Sequence changes in an antibody Fv directed at the antitoxin HicB

A surface that mixes carboxylates, nonpolar side chains and open backbone asks several kinds of chemistry of one binder, because each polar group that loses its water needs a new partner. The site considered here, on the antitoxin HicB from Enterobacteriaceae, posed this problem with an acidic, partly hydrophobic helix lying beside a β-strand. All structures, and the effect of every mutation, were inferred from computational prediction rather than measured.

Target sequence: MFFSVGVETPKDDQTAYGITVPAFDCFGFGCVSAADSQAEIPAMAREAILAIVEDMVLSGAYSVDDIHDEGCLTYSDHSNYKHCDSWFLVDVDLTLDMP

Starting Fv: VH: EVQLVESGGGLVQPGGSLRLSCAASGFSFRLRAMNWVRQAPGKGLEWVGEILSKKRSYTTHYAESVKGRFTISRDDSKNSLYLQMNSLKTEDTAVYYCARGERSGGYYLTSNQPNGPWGQGTTVTVSS VL: DIVMTQTPLSLSVTPGQPASISCKSSQSLPELAGRTYLNWVLQKPGQSPQRLIYEASKRSSGVPDRFSGSGSGTDFTLKISRVEAEDVGVYYCMQIGSLLTFGQGTKLEIK

The predicted pose of the binder on its target:
Amino acid sequence: MFFSVGVETPKDDQTAYGITVPAFDCFGFGCVSAADSQAEIPAMAREAILAIVEDMVLSGAYSVDDIHDEGCLTYSDHSNYKHCDSWFLVDVDLTLDMP
Amino acid sequence: EVQLVESGGGLVQPGGSLRLSCAASGFSFRLRAMNWVRQAPGKGLEWVGEILSKKRSYTTHYAESVKGRFTISRDDSKNSLYLQMNSLKTEDTAVYYCARGERSGGYYLTSNQPNGPWGQGTTVTVSS
Amino acid sequence: DIVMTQTPLSLSVTPGQPASISCKSSQSLPELAGRTYLNWVLQKPGQSPQRLIYEASKRSSGVPDRFSGSGSGTDFTLKISRVEAEDVGVYYCMQIGSLLTFGQGTKLEIK
Repeated sequence: MFFSVGVETPKDDQTAYGITVPAFDCFGFGCVSAADSQAEIPAMAREAILAIVEDMVLSGAYSVDDIHDEGCLTYSDHSNYKHCDSWFLVDVDLTLDMP
Repeated sequence: EVQLVESGGGLVQPGGSLRLSCAASGFSFRLRAMNWVRQAPGKGLEWVGEILSKKRSYTTHYAESVKGRFTISRDDSKNSLYLQMNSLKTEDTAVYYCARGERSGGYYLTSNQPNGPWGQGTTVTVSS
Repeated sequence: DIVMTQTPLSLSVTPGQPASISCKSSQSLPELAGRTYLNWVLQKPGQSPQRLIYEASKRSSGVPDRFSGSGSGTDFTLKISRVEAEDVGVYYCMQIGSLLTFGQGTKLEIK
């Protein structure tokens, strides 16, 4: 499944990249991550997505089939995400690998 | 549903040792930071320490008041969090709670769902 | 280390009247993606703590709308529009943007 990821570029050398995954906000779930380098952004986004999806499913509140992404253009136009200066898609395998 | 169940509390003399356990269910324990929080009788909540996930090398942080005496560990295969308490002092008398971290090293996961309820706690009494 | 300071430490309120609790941090709380990681927690007598507010202003599911949170930076406020008998307990602000830290607590009692 593809997820839209919004990125906030650091303002200085002391600040990390901000990573926002909007697809969960409609369920009342917040998924935010950070990365120290541009190369780490996809991995950090995937880790956060897997964690919140597992929490949503294990809590019994939602199933994987309830989750969908509205697309980068939709989110980039939204006032809540205007701090994000770039957007990309990540492919995440949501077949739950339950321990 | 998220559940956190603490155990292992009891009465111990100053200078003694005790090991607390926390059994977790209903969330991805292996991916979340975990915390110990305590409350002395008639006092407020006080953070004791945290342990991060395997991906964060199980890094630990401690409150200054317990550093060098307490050790946090976890067993992801058992969904269990532990607190080893050595060189116990009367000031360590408290109810001990485990808590799931919303901050997990590199990311923040929040929700409108009831934050995994704090367990009922386990009581540690340090007295002569 | 971020220090959280609550005022007042004790509050006695007539049922049906409003209540307000202030929480001040020693430095601006971390903000990521426009979110401030500040929680309000209630501990009712004889119970474990329960979260009322997350991200400074968002109510947890099942929390009555008479509870509201506001603030940013260093200044945060919890308001109860009409206090009820079930609201008795100790209220803590709690920051999670760094290592977990709590305010001293505000004990709310009914007159």

Residues are numbered sequentially along each chain, not by an antibody scheme. Each design was made from, and compared with, the best one so far, called the reference.

Introduced into the starting binder, heavy-chain N112K gave a lower predicted affinity. Asparagine and lysine at this CDR-H3 position both lay against target G28 and shared a backbone hydrogen bond with it, and heavy-chain K55 gained a salt bridge to target E47. These contacts did not explain the decline, and the mutation was dropped.

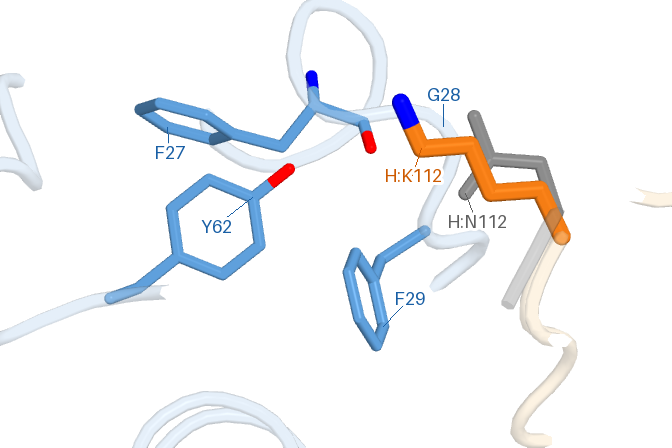
Heavy-chain N112K near target F27, G28, F29 and Y62, with the old side chain in gray, the new one in orange and target residues in blue. In every panel, a dashed line is a polar contact in that particular model; a bond that most other predictions lack is treated as absent in the text.

Taken on its own, heavy-chain L109G was predicted to disfavor binding and was not kept. The CDR-H3 leucine had bridged strand and helix, touching target C31, A51 and I52. Glycine offered only a backbone hydrogen bond to target V32, and contacts around target E54 and D55 rearranged. The new bonds apparently could not replace the lost nonpolar packing.

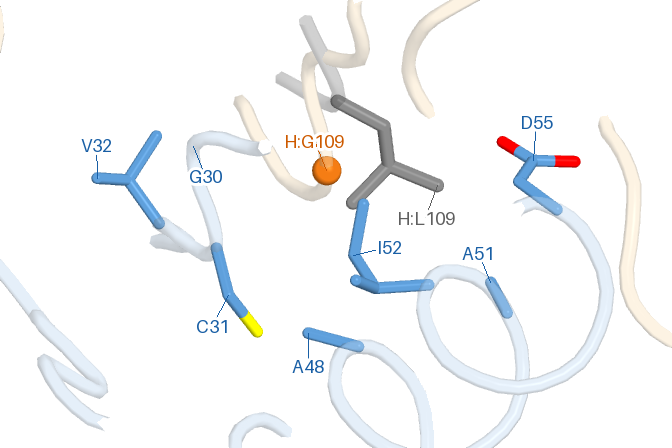
Heavy-chain L109G with target C31, V32, A48, A51 and I52.

Predicted affinity after heavy-chain L31N, G106L and S111F together with light-chain Y37F was about unchanged. Heavy-chain N31 added a hydrogen bond to target E54, and heavy-chain F111 reached target D55. Against this, heavy-chain positions 106 and 108 lost their backbone bonds to the target strand, and light-chain position 37 lost a glancing contact with target V32. Gains and losses may have cancelled, and the starting design remained the reference.

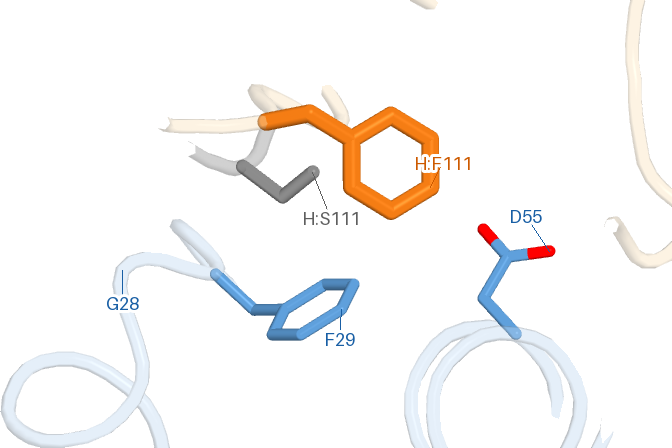
Heavy-chain S111F with target G28, F29 and D55.

Heavy-chain S111P was expected to leave the binder holding the target far less tightly, and was discarded. Serine had rested against target F29, but no reliable complex was obtained with proline, so its contacts could not be read. Proline lacks an amide hydrogen and restricts the backbone, which may have distorted a CDR-H3 segment bonded to the target on both sides of this position.

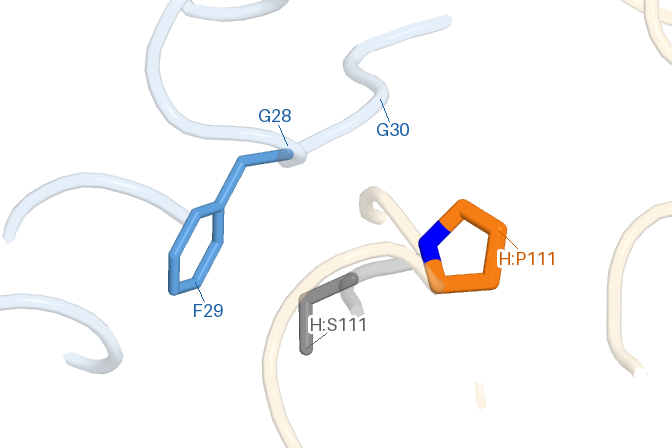
Heavy-chain S111P, superimposed on the reference pose, with target G28, F29 and G30.

The computed affinity for heavy-chain L109Q was classed as compromised. Glutamine still touched target I52 but gave up leucine's contacts with target C31 and A51. The backbone bond from heavy-chain Y108 to target V32 and the salt bridge from heavy-chain R56 to target E47 also disappeared. A polar amide seemed poorly suited to this nonpolar patch, and leucine stayed.

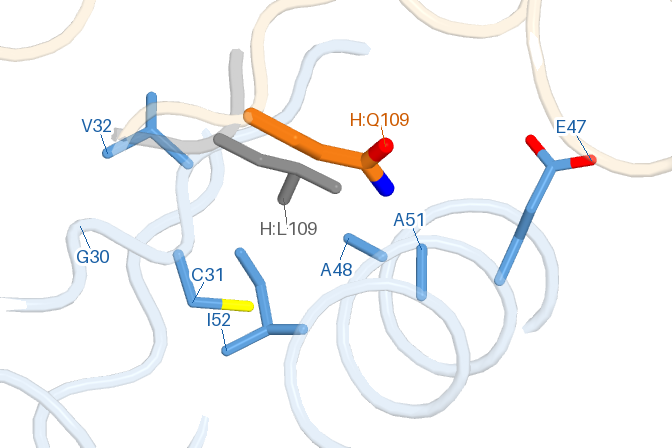
Heavy-chain L109Q with target C31, V32, E47, A51 and I52.

Once in the binder, heavy-chain S28G gave an improved predicted affinity. This CDR-H1 position lost the serine's contact with target E54 but kept its backbone hydrogen bond to target D55. Heavy-chain L31 now reached target E54, and light-chain L32 met target A34. Removing the side chain may have let the loop settle against the helix. This design became the reference.

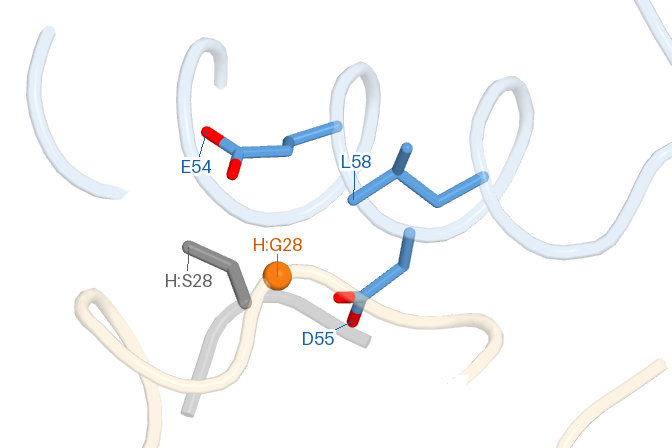
Heavy-chain S28G with target E54, D55 and L58.

By itself, heavy-chain G28D appeared in the prediction to disfavor binding strongly. The backbone hydrogen bond moved from target D55 to E54, and the new carboxylate sat close to that glutamate. Heavy-chain R30 lost its salt bridge to target E54, and backbone bonds to target S59 were lost, although heavy-chain R100 gained an ion pair with target D55. Charge repulsion was the likely cause, and glycine was retained.

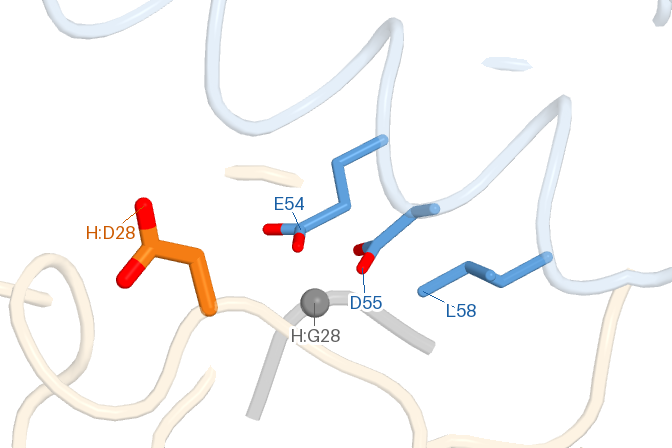
Heavy-chain G28D with target E54, D55 and L58.

Modelled affinity after heavy-chain L31R was improved. Leucine in CDR-H1 had touched target A51 and E54. Arginine preserved those contacts, extended to target L50, formed a salt bridge with target E54 and hydrogen-bonded to the backbone of target D97, as heavy-chain R30 now also did. A side chain able to cover the helix while donating hydrogen bonds plausibly suited this acidic edge. The mutation was carried forward.

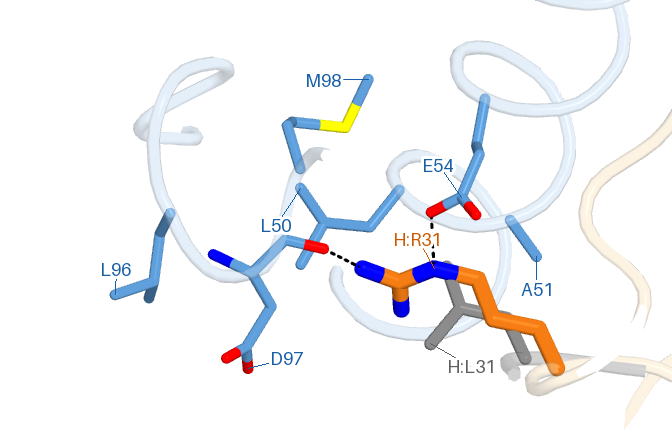
Heavy-chain L31R with target L50, A51, E54 and D97.

Heavy-chain G105K probably left the binder less tightly bound, according to the prediction. The CDR-H3 glycine had made no persistent contact, and lysine only grazed target M44, so the contacts offered little explanation. The loop may have needed glycine's conformational freedom here, and the reference was unchanged.

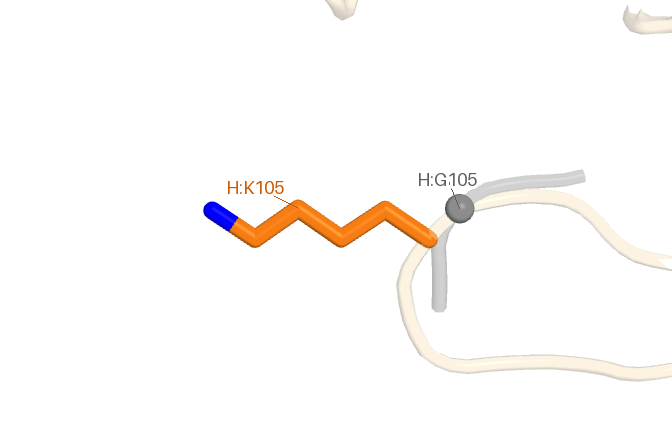
Heavy-chain G105K, with no target residue near enough to be drawn.

For heavy-chain R31F, G106F and T110S combined with light-chain Y37F, computed affinity fell in the compromised class. Heavy-chain F31 covered the same helical residues as arginine but lacked its polar bonds to target E54 and D97. Heavy-chain F106 lay against target A34 and M44 while losing the bond to target S33, and heavy-chain S110 added a hydrogen bond to target G30. Light-chain F37 made no lasting contact. No single mutation could be blamed, and none was kept.

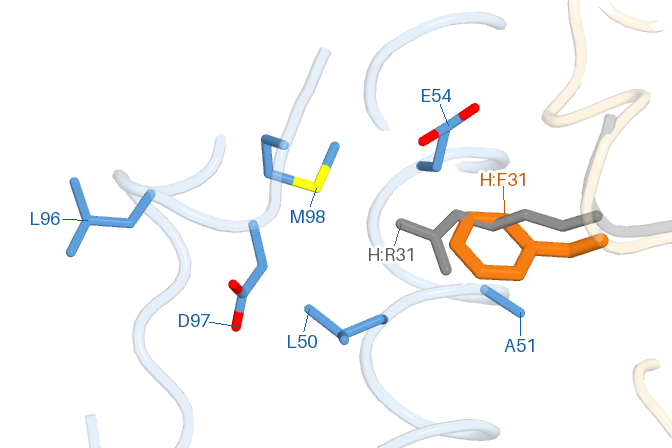
Heavy-chain R31F with target L50, A51, E54 and D97.

Introduced into CDR-H3, heavy-chain T110R gave a much lower predicted affinity and was rejected. Arginine kept threonine's backbone bond to target G30 and also leaned on that residue. However, light-chain R35 lost its salt bridge to target D25, light-chain A33 left target V32, and heavy-chain L109 left target C31. The long cationic side chain may have crowded its neighbors out of place.

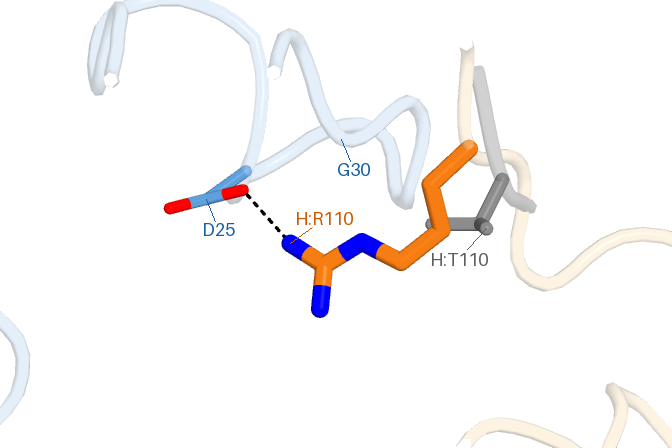
Heavy-chain T110R with target D25 and G30.

Taken alone, heavy-chain Y107I was predicted to favor binding. Isoleucine retained the tyrosine's contacts with target S33, E47 and A48, though not A51. Next to it in CDR-H3, heavy-chain Y108 gained packing against target V32, while heavy-chain G106 lost its bond to target S33. A compact, β-branched residue perhaps fitted more easily between strand and helix. This design became the reference.

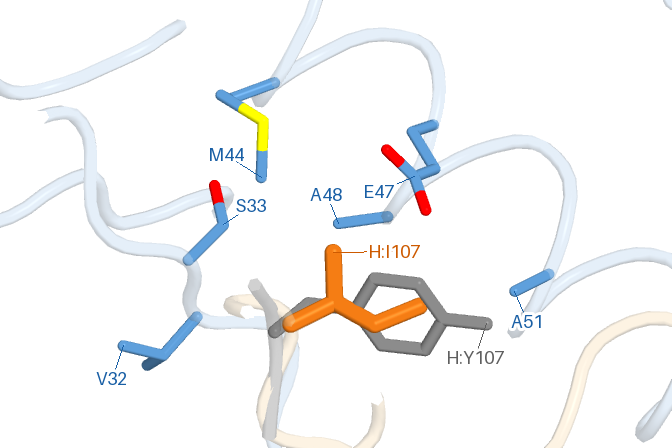
Heavy-chain Y107I with target V32, S33, E47, A48 and A51.

Affinity after heavy-chain S111V was predicted to be reduced, so serine stayed. Valine touched target F29 as serine had, while target S33 exchanged its contact with heavy-chain I107 for a hydrogen bond to heavy-chain G106. These small shifts did not clearly account for the result, though branching close to the backbone may have been awkward at this position.

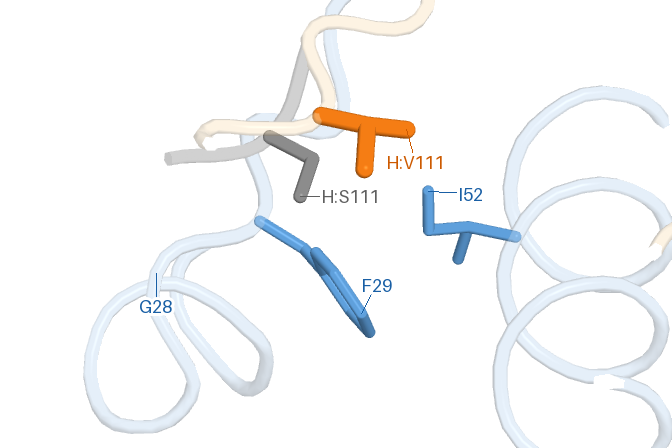
Heavy-chain S111V with target G28, F29 and I52.

Together, heavy-chain G106K, N112K and P114D and light-chain I96V were expected to leave the binder holding the target more tightly. Heavy-chain K106 kept the backbone bond to target A34, lay along target A34 and M44, and formed a salt bridge with target D36. Heavy-chain K112 engaged target G28 as asparagine had. Heavy-chain position 114 and light-chain position 96, in CDR-L3, had no stable contact before or after. The gain could not be assigned to any one mutation. All four were carried forward, including heavy-chain N112K, which had been unfavorable alone in the starting design.

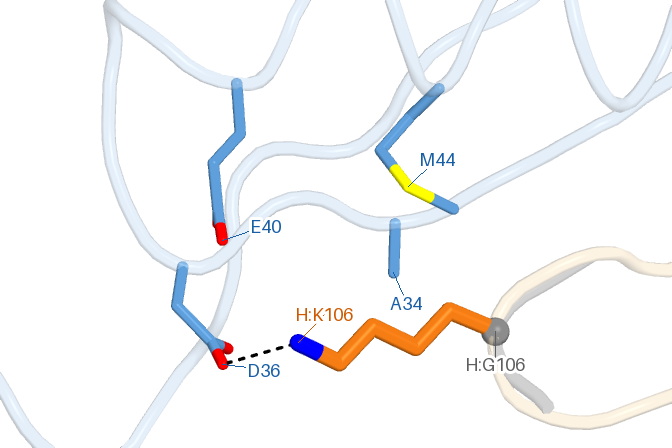
Heavy-chain G106K with target A34, D36, E40 and M44.

The modelled affinity for light-chain Y54D was classed as severely compromised. This framework tyrosine had only brushed target G28, and aspartate made no sustained contact. Elsewhere, heavy-chain I107 and Y108 and light-chain L32 lost packing against target S33, V32 and G18, respectively, although CDR-H3 gained hydrogen bonds. The aromatic ring may have supported the binding loops indirectly, and it was retained.

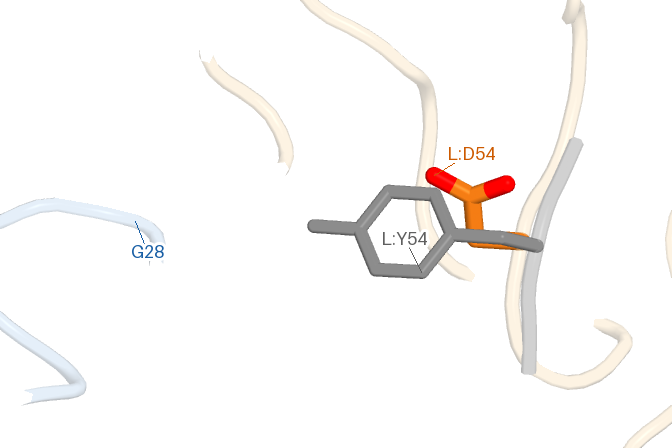
Light-chain Y54D with target G28.

Placed in the reference, heavy-chain R31N gave a predicted affinity that was roughly conserved. Asparagine touched target A51 and hydrogen-bonded to target E54, but the arginine's salt bridges were lost, as was that between heavy-chain R30 and target D97. In this background, a polar partner for target E54 seemed sufficient without a positive charge. The reference kept arginine.

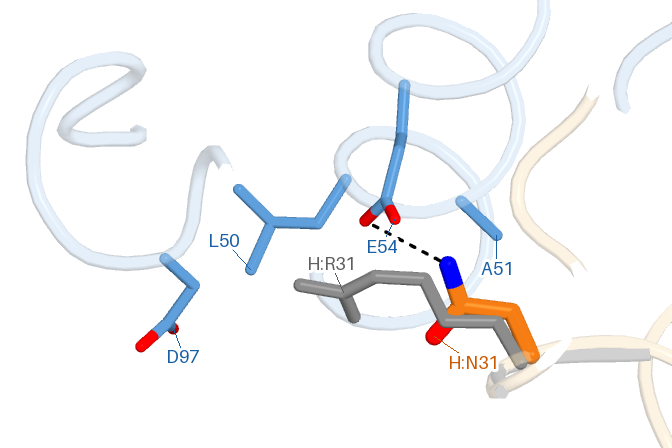
Heavy-chain R31N with target L50, A51, E54 and D97.

On its own, heavy-chain S111Y appeared approximately binding-neutral in the prediction and was not adopted. Tyrosine kept the contact with target F29, extended to target I52 and D55, and hydrogen-bonded to the latter, all without evident benefit. Its tolerance suggested that proline and valine had been disfavored for their shape near the backbone rather than their size.

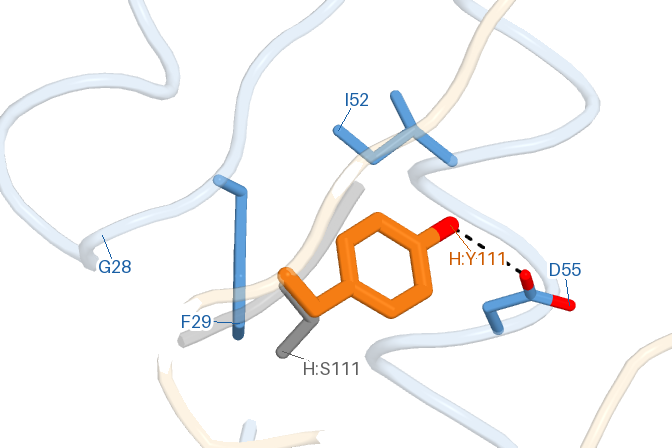
Heavy-chain S111Y with target G28, F29, I52 and D55.

Computed affinity after the reversion heavy-chain K106G was about unchanged. Glycine preserved the backbone bond to target A34 but lost the packing against target A34 and M44 and the salt bridge to target D36. The lysine side chain therefore seemed dispensable, and the earlier joint gain may have owed more to the accompanying mutations, for reasons the contacts did not show. The reference kept lysine.

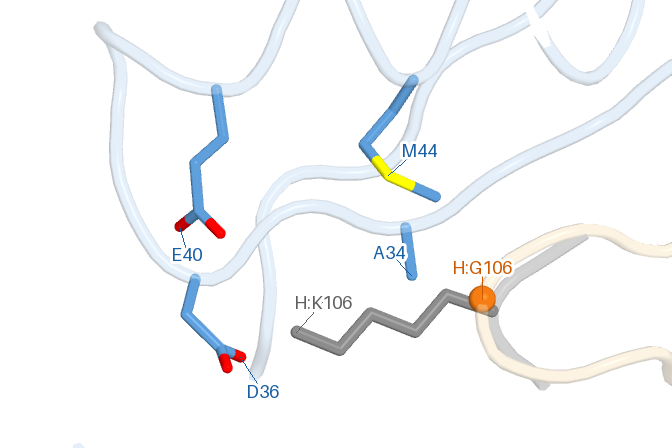
Heavy-chain K106G with target A34, D36, E40 and M44.

The best design overall carried heavy-chain S28G, L31R, G106K, Y107I, N112K and P114D with light-chain I96V. It was predicted to bind far better than the starting Fv, and its interface was modelled with confidence.

Final Fv: VH: EVQLVESGGGLVQPGGSLRLSCAASGFGFRRRAMNWVRQAPGKGLEWVGEILSKKRSYTTHYAESVKGRFTISRDDSKNSLYLQMNSLKTEDTAVYYCARGERSGKIYLTSKQDNGPWGQGTTVTVSS VL: DIVMTQTPLSLSVTPGQPASISCKSSQSLPELAGRTYLNWVLQKPGQSPQRLIYEASKRSSGVPDRFSGSGSGTDFTLKISRVEAEDVGVYYCMQVGSLLTFGQGTKLEIK

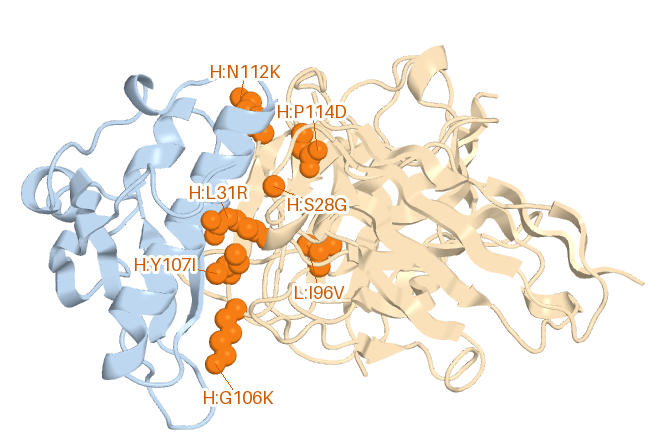
The whole final complex, with the target in pale blue, the binder in pale orange and side chains that differ from the start as orange spheres.

Overall, the predictions favored a CDR-H3 that paired its backbone with the target, through heavy-chain positions 106, 108, 110 and 112 facing target A34, V32, G30 and G28. Along this stretch of the heavy chain they preferred aliphatic side chains between the target's strand and helix, namely isoleucine at 107 and leucine at 109, together with glycine at 105 and threonine at 110. Heavy-chain position 106 accepted glycine or lysine, and position 111 serine or tyrosine. Opposite the acidic helix, they favored glycine at heavy-chain 28 and a hydrogen-bond donor, arginine or asparagine, at heavy-chain 31. Heavy-chain R30, R32 and R56 paired with target E54, D55 and E47, while light-chain CDR-L1 covered target V32 and paired with target D25.

The changes predicted to be best avoided were an acid at heavy-chain 28, lysine at heavy-chain 105, a missing or polar side chain at heavy-chain 109, arginine at heavy-chain 110, proline or valine at heavy-chain 111, and aspartate in place of light-chain Y54. Although the site was acidic, added positive charge was not in itself enough to improve predicted binding.